# Mutations in a minibinder against a Corynebacterium IrrE N-terminal-like domain-containing protein

The target is an IrrE N-terminal-like domain-containing protein from Corynebacterium.

Target sequence: MDLDKLADLIGVRVVETKDLHPSHAGMYIHRRRLILLRAGLDDWNRRSVFAHELAHAYYHDEKHGDPRIENRANRWAAQLLITEDDYRSAELIHGSHPGAIAHELGVNIDVVHTWCDIRIHAGASIPIKYQRES

Starting binder sequence: GYSSRDRLRQLRELLRHFARFFRRFFSLSPFQRFIKELLRANRGNPELTAYLRSVLKAFANSDYYYYFYDSA

Structure prediction before any mutation:
């Protein structure tokens, strides 16, 4: 997934800056439809942070620091960045080693952990489609 | 931006990912809002808007899950 093309598709501007709070590698400002990314991130970290901020754009998030909102963004980003087919291929090569898989897939290890957590829990839920509106 | 074909391919890939991994956790309200925003952002592109309207139609019929889900 080319994230710059996705940002353009959804009308979100992306700017790299050195002027972020030290605790943030990225930020989404909904009023401006703007993603800020810390300048100088390596390619894997940049990609992972960018996908996370795109999740906030998708959900129209305006508040920061809410763990529920941040976890939702992490789950959304992991599912954007990692397909089942790509994960299986990496796992066949490297075994169930999250660091090696993260390297193969070009994402932070936390993204792989999040994706794995989603997969474990996905079999316990029923599709929302079977809940019809009246 | 990118060509109309590139934008449509990117959008189809994105929505296919949503259908595959959100089918158990799918929240209708944020997704409908997202599609409507894409319609506004791309109103000058007939190929994209035709596709996006078909997605909303599948949504209204409660068929979004099957519309993007590969047949098993």
């Amino acid at each position: 997934m080319d994230l710059d093309k996705l940002a353009d598709l959804i009308g979100v501007r992306v700017v790299e800056t050195k002027d972020l709070h030290p605790s943030h590698a990225g930020m989404y400002i909904h009023r401006r439809r703007l993603i800020l990314l810390r300048a100088g991130l390596d390619d894997w970290n940049r990609r992972s942070v960018f996908a996370h901020e795109l999740a906030h754009a998708y959900y129209h998030d305006e508040k920061h620091g809410d763990p529920r909102i941040e976890n939702r963004a992490n789950r959304w980003a992991a599912q954007l960045l990692i397909t089942e087919d790509d994960y299986r291929s990496a796992e066949l090569i490297h075994g169930s080693h999250p660091g090696a898989i993260a390297h193969e897939l070009g994402v932070n290890i936390d993204v792989v952990h999040t994706w794995c957590d989603i997969r474990i829990h996905a079999g316990a839920s029923i599709p929302i489609k079977y809940q019809r509106e009246s | 931006g990118y060509s109309s074909r590139d934008r449509l391919r990117q959008l189809r890939e994105l929505l296919r990912h949503f259908a595959r991994f959100f089918r158990r956790f799918f929240s209708l309200s944020p997704f409908q809002r997202f599609i409507k925003e894409l319609l506004r952002a791309n109103r000058g592109n007939p190929e994209l808007t035709a596709y996006l309207r078909s997605v909303l139609k599948a949504f209204a019929n409660s068929d979004y899950y099957y519309y993007f889900y590969d047949s098993a």

All structures and binding outcomes described here are computed predictions, and none has been measured in an experiment.

Step 1. The binder's Phe21 is mutated to Met, Ser29 to Arg and Glu37 to Asp. Phe21, in helix 1, rests on target Gln79. In helix 2, Ser29 has no lasting contact and Glu37 hydrogen-bonds to target His60. Predicted binding is much stronger, and this design becomes the running best. In a shifted pose, Met21 lies against target Trp76, Gln79 and Leu80, while Asp37 keeps the His60 bond and adds a salt bridge to target Arg33. Binder Ala41 reaches target Ile10, and binder Asn42 bonds to the backbone of target Leu9, from which binder Leu11 draws away. A flexible nonpolar side chain and a shorter acid may both fit better, but their contributions cannot be separated.

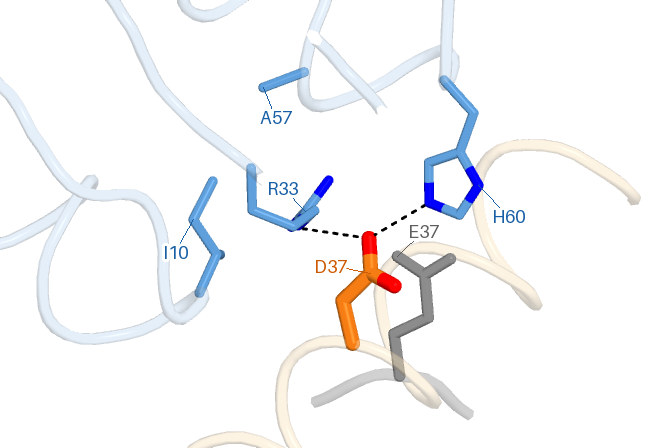
Glu37 to Asp, with the old side chain in gray, the new one in orange, and target Ile10, Arg33, Ala57 and His60 in blue. Only one of the repeated predictions is pictured each time, with dashes for its possible hydrogen bonds; the text goes by what most predictions agree on, which may be fewer bonds.

Step 2. Binder His17 goes to Asn, Phe31 to Pro and Asp37 to Leu. His17, in helix 1, touches target Met1 and Leu80 and hydrogen-bonds to the Leu80 backbone. Phe31 grazes target Tyr58, and Asp37 pairs with target Arg33 and His60. The design ranks far lower and is dropped. It has no reliable modelled placement, so new contacts cannot be read. Proline may distort helix 2, and leucine cannot replace the polar bonds of the acid.

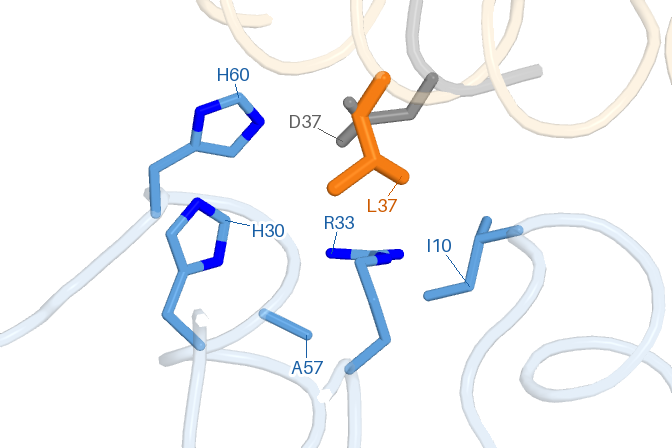
Asp37 to Leu, shown with target Ile10, His30, Arg33 and His60.

Step 3. The only mutation is Phe22 to Gln, at a helix 1 position that leans on target Tyr58. Predicted binding is essentially unchanged, and the running best keeps Phe22. Gln22 only brushes target Tyr58 and Trp76, while binder Phe18 gains contact with target Leu80, which may offset the loss of the ring.

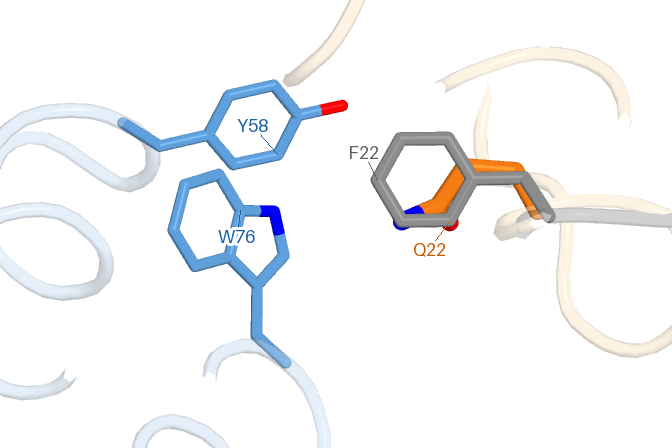
Phe22 to Gln beside target Tyr58 and Trp76.

Step 4. Phe22 to Gln is combined with His17 to Arg and Phe34 to Leu. Phe22 contacts target Tyr58, His17 meets target Met1 and Leu80, and Phe34, in helix 2, spans target Ile10 and Tyr58. The set is predicted to weaken binding and is not kept. Arg17 retains Met1 and the backbone bond but no longer packs against Leu80, Gln22 just grazes target Trp76, and Leu34 loses Ile10. Although binder Phe18 picks up target Leu6, thinner nonpolar packing is a plausible cause.

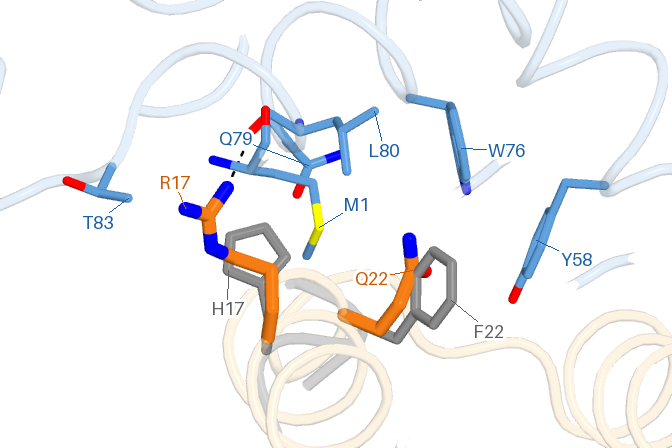
His17 to Arg and Phe22 to Gln, with target Met1, Tyr58, Trp76 and Leu80.

Step 5. The binder takes His17 to Phe, Phe31 to His and Ala41 to Glu. Beforehand, His17 bonds to the backbone of target Leu80, Phe31 skims target Tyr58, and Ala41, in helix 2, sits on target Ile10. This variant ranks lower, so the running best stands. The pose moves: Phe17 touches target Met1 and Leu80 without the hydrogen bond, His31 bonds to Tyr58, and Glu41 covers target Ile10 and Gly11. Some packing is gained elsewhere, but binder Asp37 loses its salt bridge, and binder Met21 and Leu38 leave target Trp76 and Leu9, respectively. These losses probably outweigh the gains.

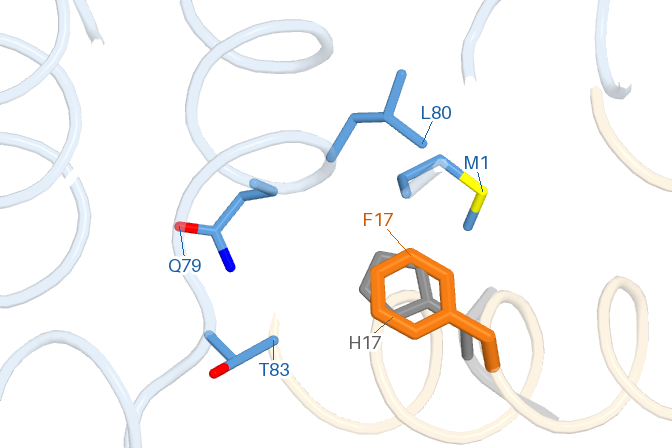
His17 to Phe among target Met1, Gln79, Leu80 and Thr83.

Step 6. In binder helix 4, Tyr66 is mutated to Trp and Tyr67 to Phe. Neither tyrosine touches the target consistently. The pair is expected to enhance affinity and is carried forward. The new rings also lack steady contacts, although binder Phe18 now reaches target Leu80. An indirect effect on the binder's own packing is possible, but the contacts do not establish a cause.

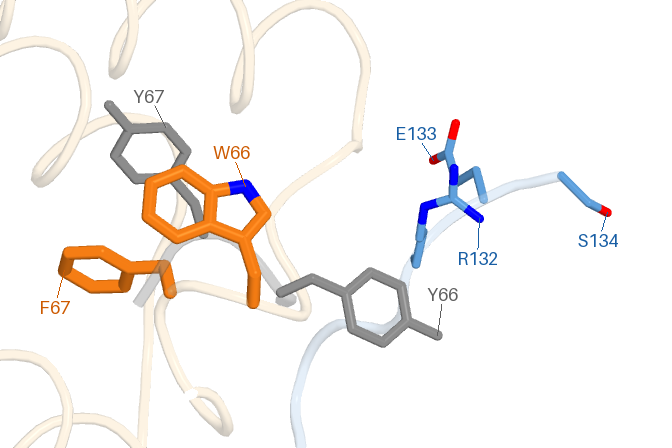
Tyr66 to Trp and Tyr67 to Phe, with target Arg132, Glu133 and Ser134.

Step 7. Glu13 to Arg reverses the charge of a helix 1 residue that has no stable target contact. The design ranks higher and becomes the running best. Arg13 finds no partner on the target either, but nearby binder Gln10 now lies against target Lys5. The positive charge may suit the acidic residues near the target's N terminus from a distance, though no contact confirms this.

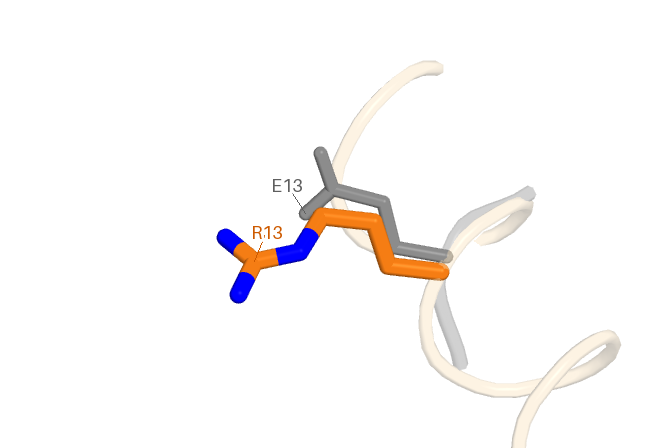
Glu13 to Arg, with no target residue near enough to be drawn.

Step 8. Binder Ser4, at the start of helix 1 and without a regular target contact, is mutated to Pro. Predicted binding stays about the same, and Ser4 is retained. Pro4 also stays clear of the target. Proline is often tolerated in the first turn of a helix, which may apply here.

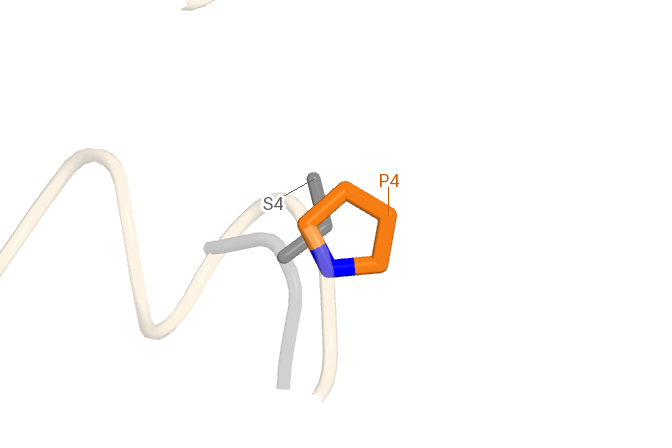
Ser4 to Pro, with no target residue within drawing range.

Step 9. The mutations are Arg24 to Leu, in the loop after helix 1, and Tyr64 to Ile and Phe68 to Leu, in helix 4. The Arg24 backbone hydrogen-bonds to target Ser125, while the two aromatic residues have no persistent target contact. Predicted binding is much weaker, and the set is discarded. In an altered pose, Leu24 rests on target Ala122 without the Ser125 bond. Binder Tyr2 and Arg7 gain packing, but binder Phe22 and Phe25 leave target Tyr58 and Gln79, respectively. Either the changed loop or the loss of rings that support the fold could be responsible.

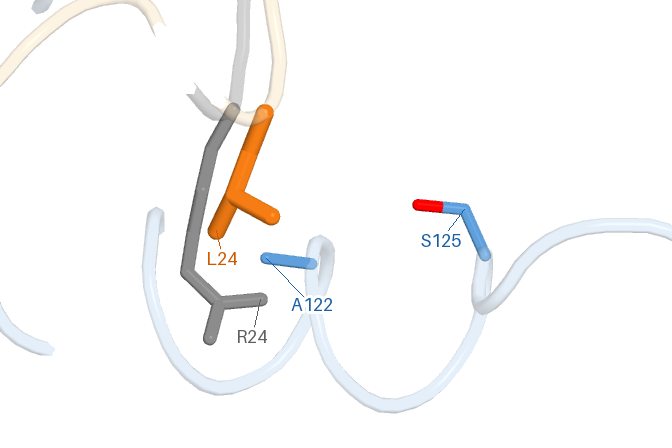
Arg24 to Leu near target Ala122 and Ser125.

Step 10. Binder Gln10 goes to Ala, His17 to Lys and Phe59 to Ala. In helix 1, Gln10 touches target Lys5 and His17 engages target Met1 and Leu80. Phe59, in helix 3, makes no steady contact. Together the mutations are expected to hurt binding, and none is kept. Lys17 reproduces the histidine's contacts, including the backbone bond, whereas Ala10 only grazes target Leu9. Binder Tyr2 takes over at Lys5, and binder Phe18 loses Leu80. Removing Phe59 may loosen the binder's core, but no single cause is isolated.

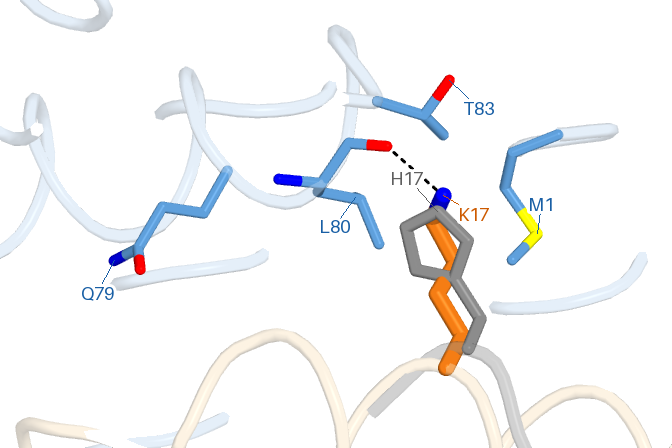
His17 to Lys, with target Met1, Gln79, Leu80 and Thr83.

Step 11. His17 to Lys is now made alone, replacing the ring that touches target Met1 and Leu80 and bonds to the Leu80 backbone. It is predicted to weaken binding greatly, so His17 stays. Lys17 holds only Met1 here, while binder Phe34 gains target Leu6. A compact ring may combine packing and hydrogen bonding more dependably than a flexible chain. The milder loss in step 10, where lysine keeps both, fits this reading.

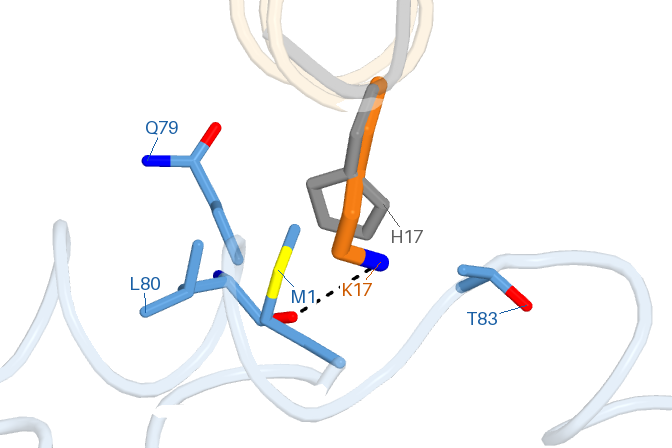
His17 to Lys as a single mutation, beside target Met1, Gln79, Leu80 and Thr83.

Step 12. Binder Phe22, whose ring meets target Tyr58, is mutated to Met. The change is expected to reduce affinity and is not adopted. Met22 still touches Tyr58, so the contacts do not explain the drop. Nor does a simple need for an aromatic ring, since glutamine makes little difference in the earlier design of step 3.

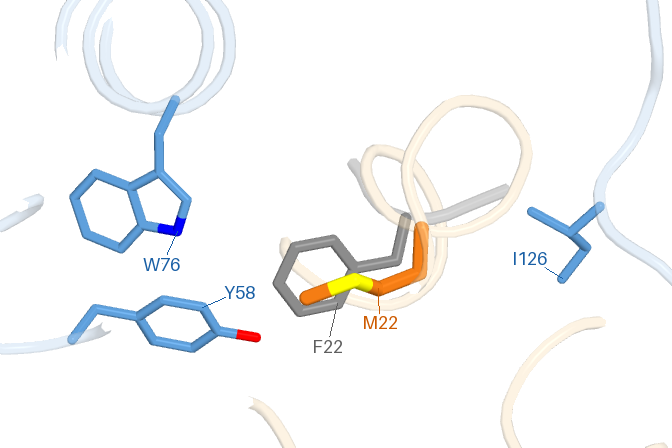
Phe22 to Met, with target Tyr58, Trp76 and Ile126.

Step 13. Helix 1 receives Ser3 to Thr, Leu11 to Ile and Phe22 to Gln. Ser3 has no lasting contact, Leu11 skims target Leu9, and Phe22 lies on target Tyr58. The design ranks far lower and is set aside. Thr3 remains unengaged, Ile11 settles against Leu9, and Gln22 hydrogen-bonds to Tyr58. However, binder Gln10 leaves target Lys5, and the binder's Arg33 loses its bond to the backbone of target Tyr59. Beta-branched threonine and isoleucine may strain the helix, although a cost from Gln22 in this design cannot be excluded.

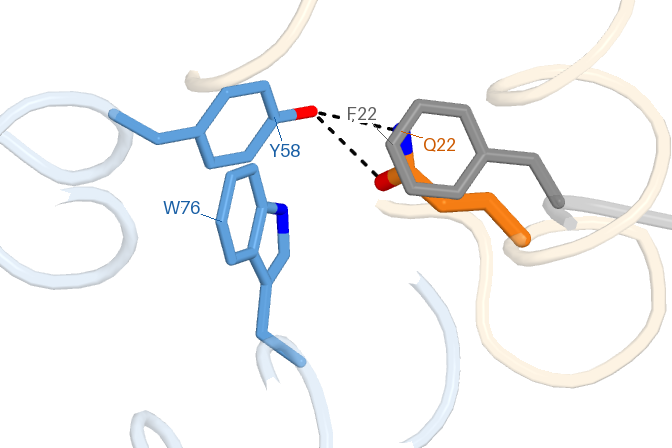
Phe22 to Gln, shown with target Tyr58 and Trp76.

Step 14. Gln10 to Ala and His17 to Lys are joined by Phe18 to Leu, also in helix 1. Gln10 contacts target Lys5, His17 contacts target Met1 and Leu80, and Phe18 nestles among target Tyr58, Trp76 and Leu80. Predicted binding is far weaker, leaving the running best in place. Ala10 merely brushes target Leu9, Lys17 keeps the histidine's contacts, and Leu18 holds only Trp76. Binder Tyr2 reaches Lys5, but binder Leu14, Phe25 and Pro30 lose target Met1, Gln79 and Tyr58, respectively. Leucine may be too small for this nonpolar patch, though Lys17 alone also brings a large predicted loss.

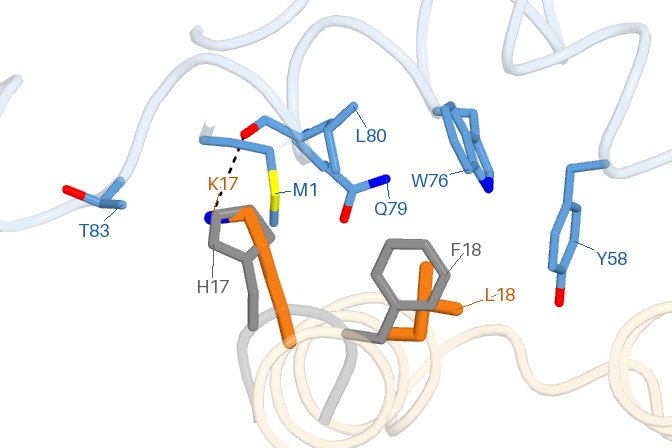
His17 to Lys and Phe18 to Leu, with target Met1, Tyr58, Trp76 and Leu80.

Step 15. Binder Ser27 is mutated to Gln and Pro30 to Ala. Ser27 is a loop residue with no steady partner, and Pro30, early in helix 2, sits against target Tyr58 and Tyr59. The pair is expected to hurt binding and is left out. Gln27 lightly touches target Tyr59 and Arg72, and Ala30 keeps both tyrosines. The contacts offer little explanation, although proline's rigidity may help to position the helix.

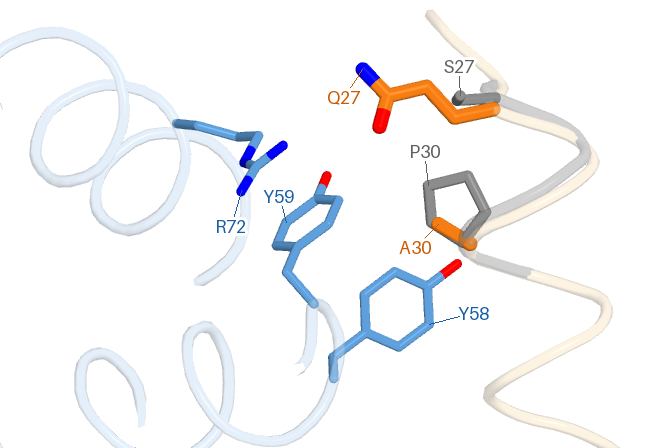
Pro30 to Ala and Ser27 to Gln near target Tyr58, Tyr59 and Arg72.

Step 16. This step combines Leu11 to Ile, Phe18 to Leu and Pro30 to Ala. Leu11 grazes target Leu9, Phe18 contacts target Tyr58, Trp76 and Leu80, and Pro30 meets target Tyr58 and Tyr59. The combination is predicted to weaken binding sharply and is rejected. Ile11 lies against Leu9 and Ala30 retains the tyrosines, but Leu18 scarcely reaches the former partners of the ring. Binder Phe22 and Phe26 gain target Trp76 and Ile128, respectively, while binder Phe25 loses target Gln79. As in step 14, poor filling at position 18 is a likely contributor, though it is never tested alone.

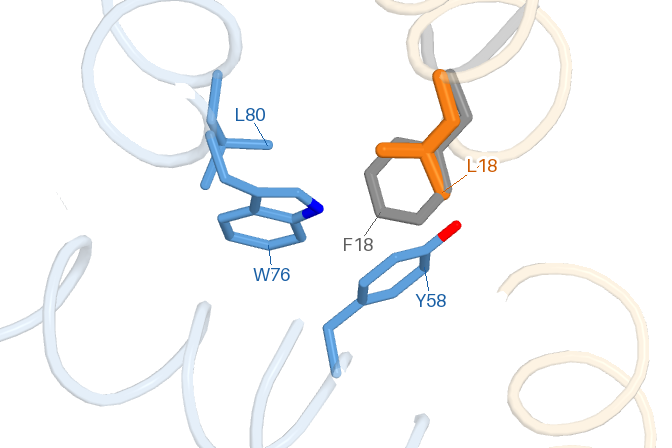
Phe18 to Leu among target Tyr58, Trp76 and Leu80.

The best design overall comes from step 7 and ranks far higher than the start, with a confidently predicted interface. It carries Glu13 to Arg, Phe21 to Met, Ser29 to Arg, Glu37 to Asp, Tyr66 to Trp and Tyr67 to Phe.

Final binder sequence: GYSSRDRLRQLRRLLRHFARMFRRFFSLRPFQRFIKDLLRANRGNPELTAYLRSVLKAFANSDYYWFFYDSA

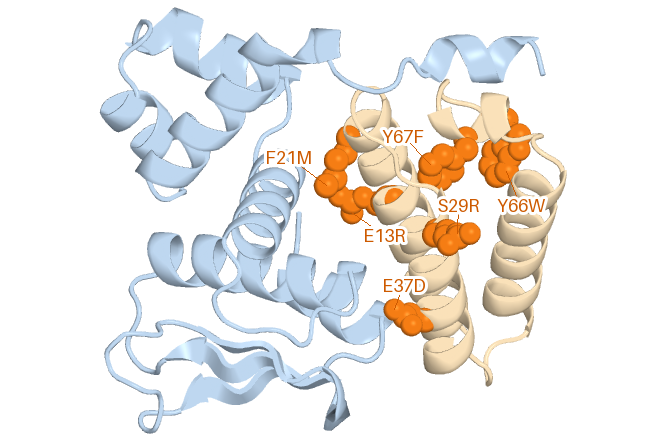
The whole final complex, with the target in pale blue, the binder in pale orange and the side chains that differ from the start as orange spheres.

Against this target, the predictions favor a binder whose first helix covers target Tyr58, Trp76 and Leu80 with large nonpolar side chains, here Phe18 and Met21. Beside them they favor histidine at position 17, which both packs and bonds to the target's Leu80 backbone. Position 22 is less clear, but neither replacement improves on Phe. In helix 2, the favored arrangement places Pro30 on target Tyr58 and Tyr59, nonpolar Phe34, Leu38 and Ala41 around target Ile10, and a short acid at position 37 next to target Arg33 and His60. At the edges, binder Arg7 pairs with target Asp8, and the backbone of binder Arg24 bonds to target Ser125.

Outside direct contact, the predictions favor Arg13 and the pairing of Trp66 with Phe67 in the binder. They most clearly disfavor lysine at position 17, and also methionine at 22. On the weaker evidence of combined mutations, they argue against shrinking Phe18, Phe34 or the aromatic residues of helices 3 and 4, removing the acid at 37 or the proline at 30, and placing proline at 31 or isoleucine at 11.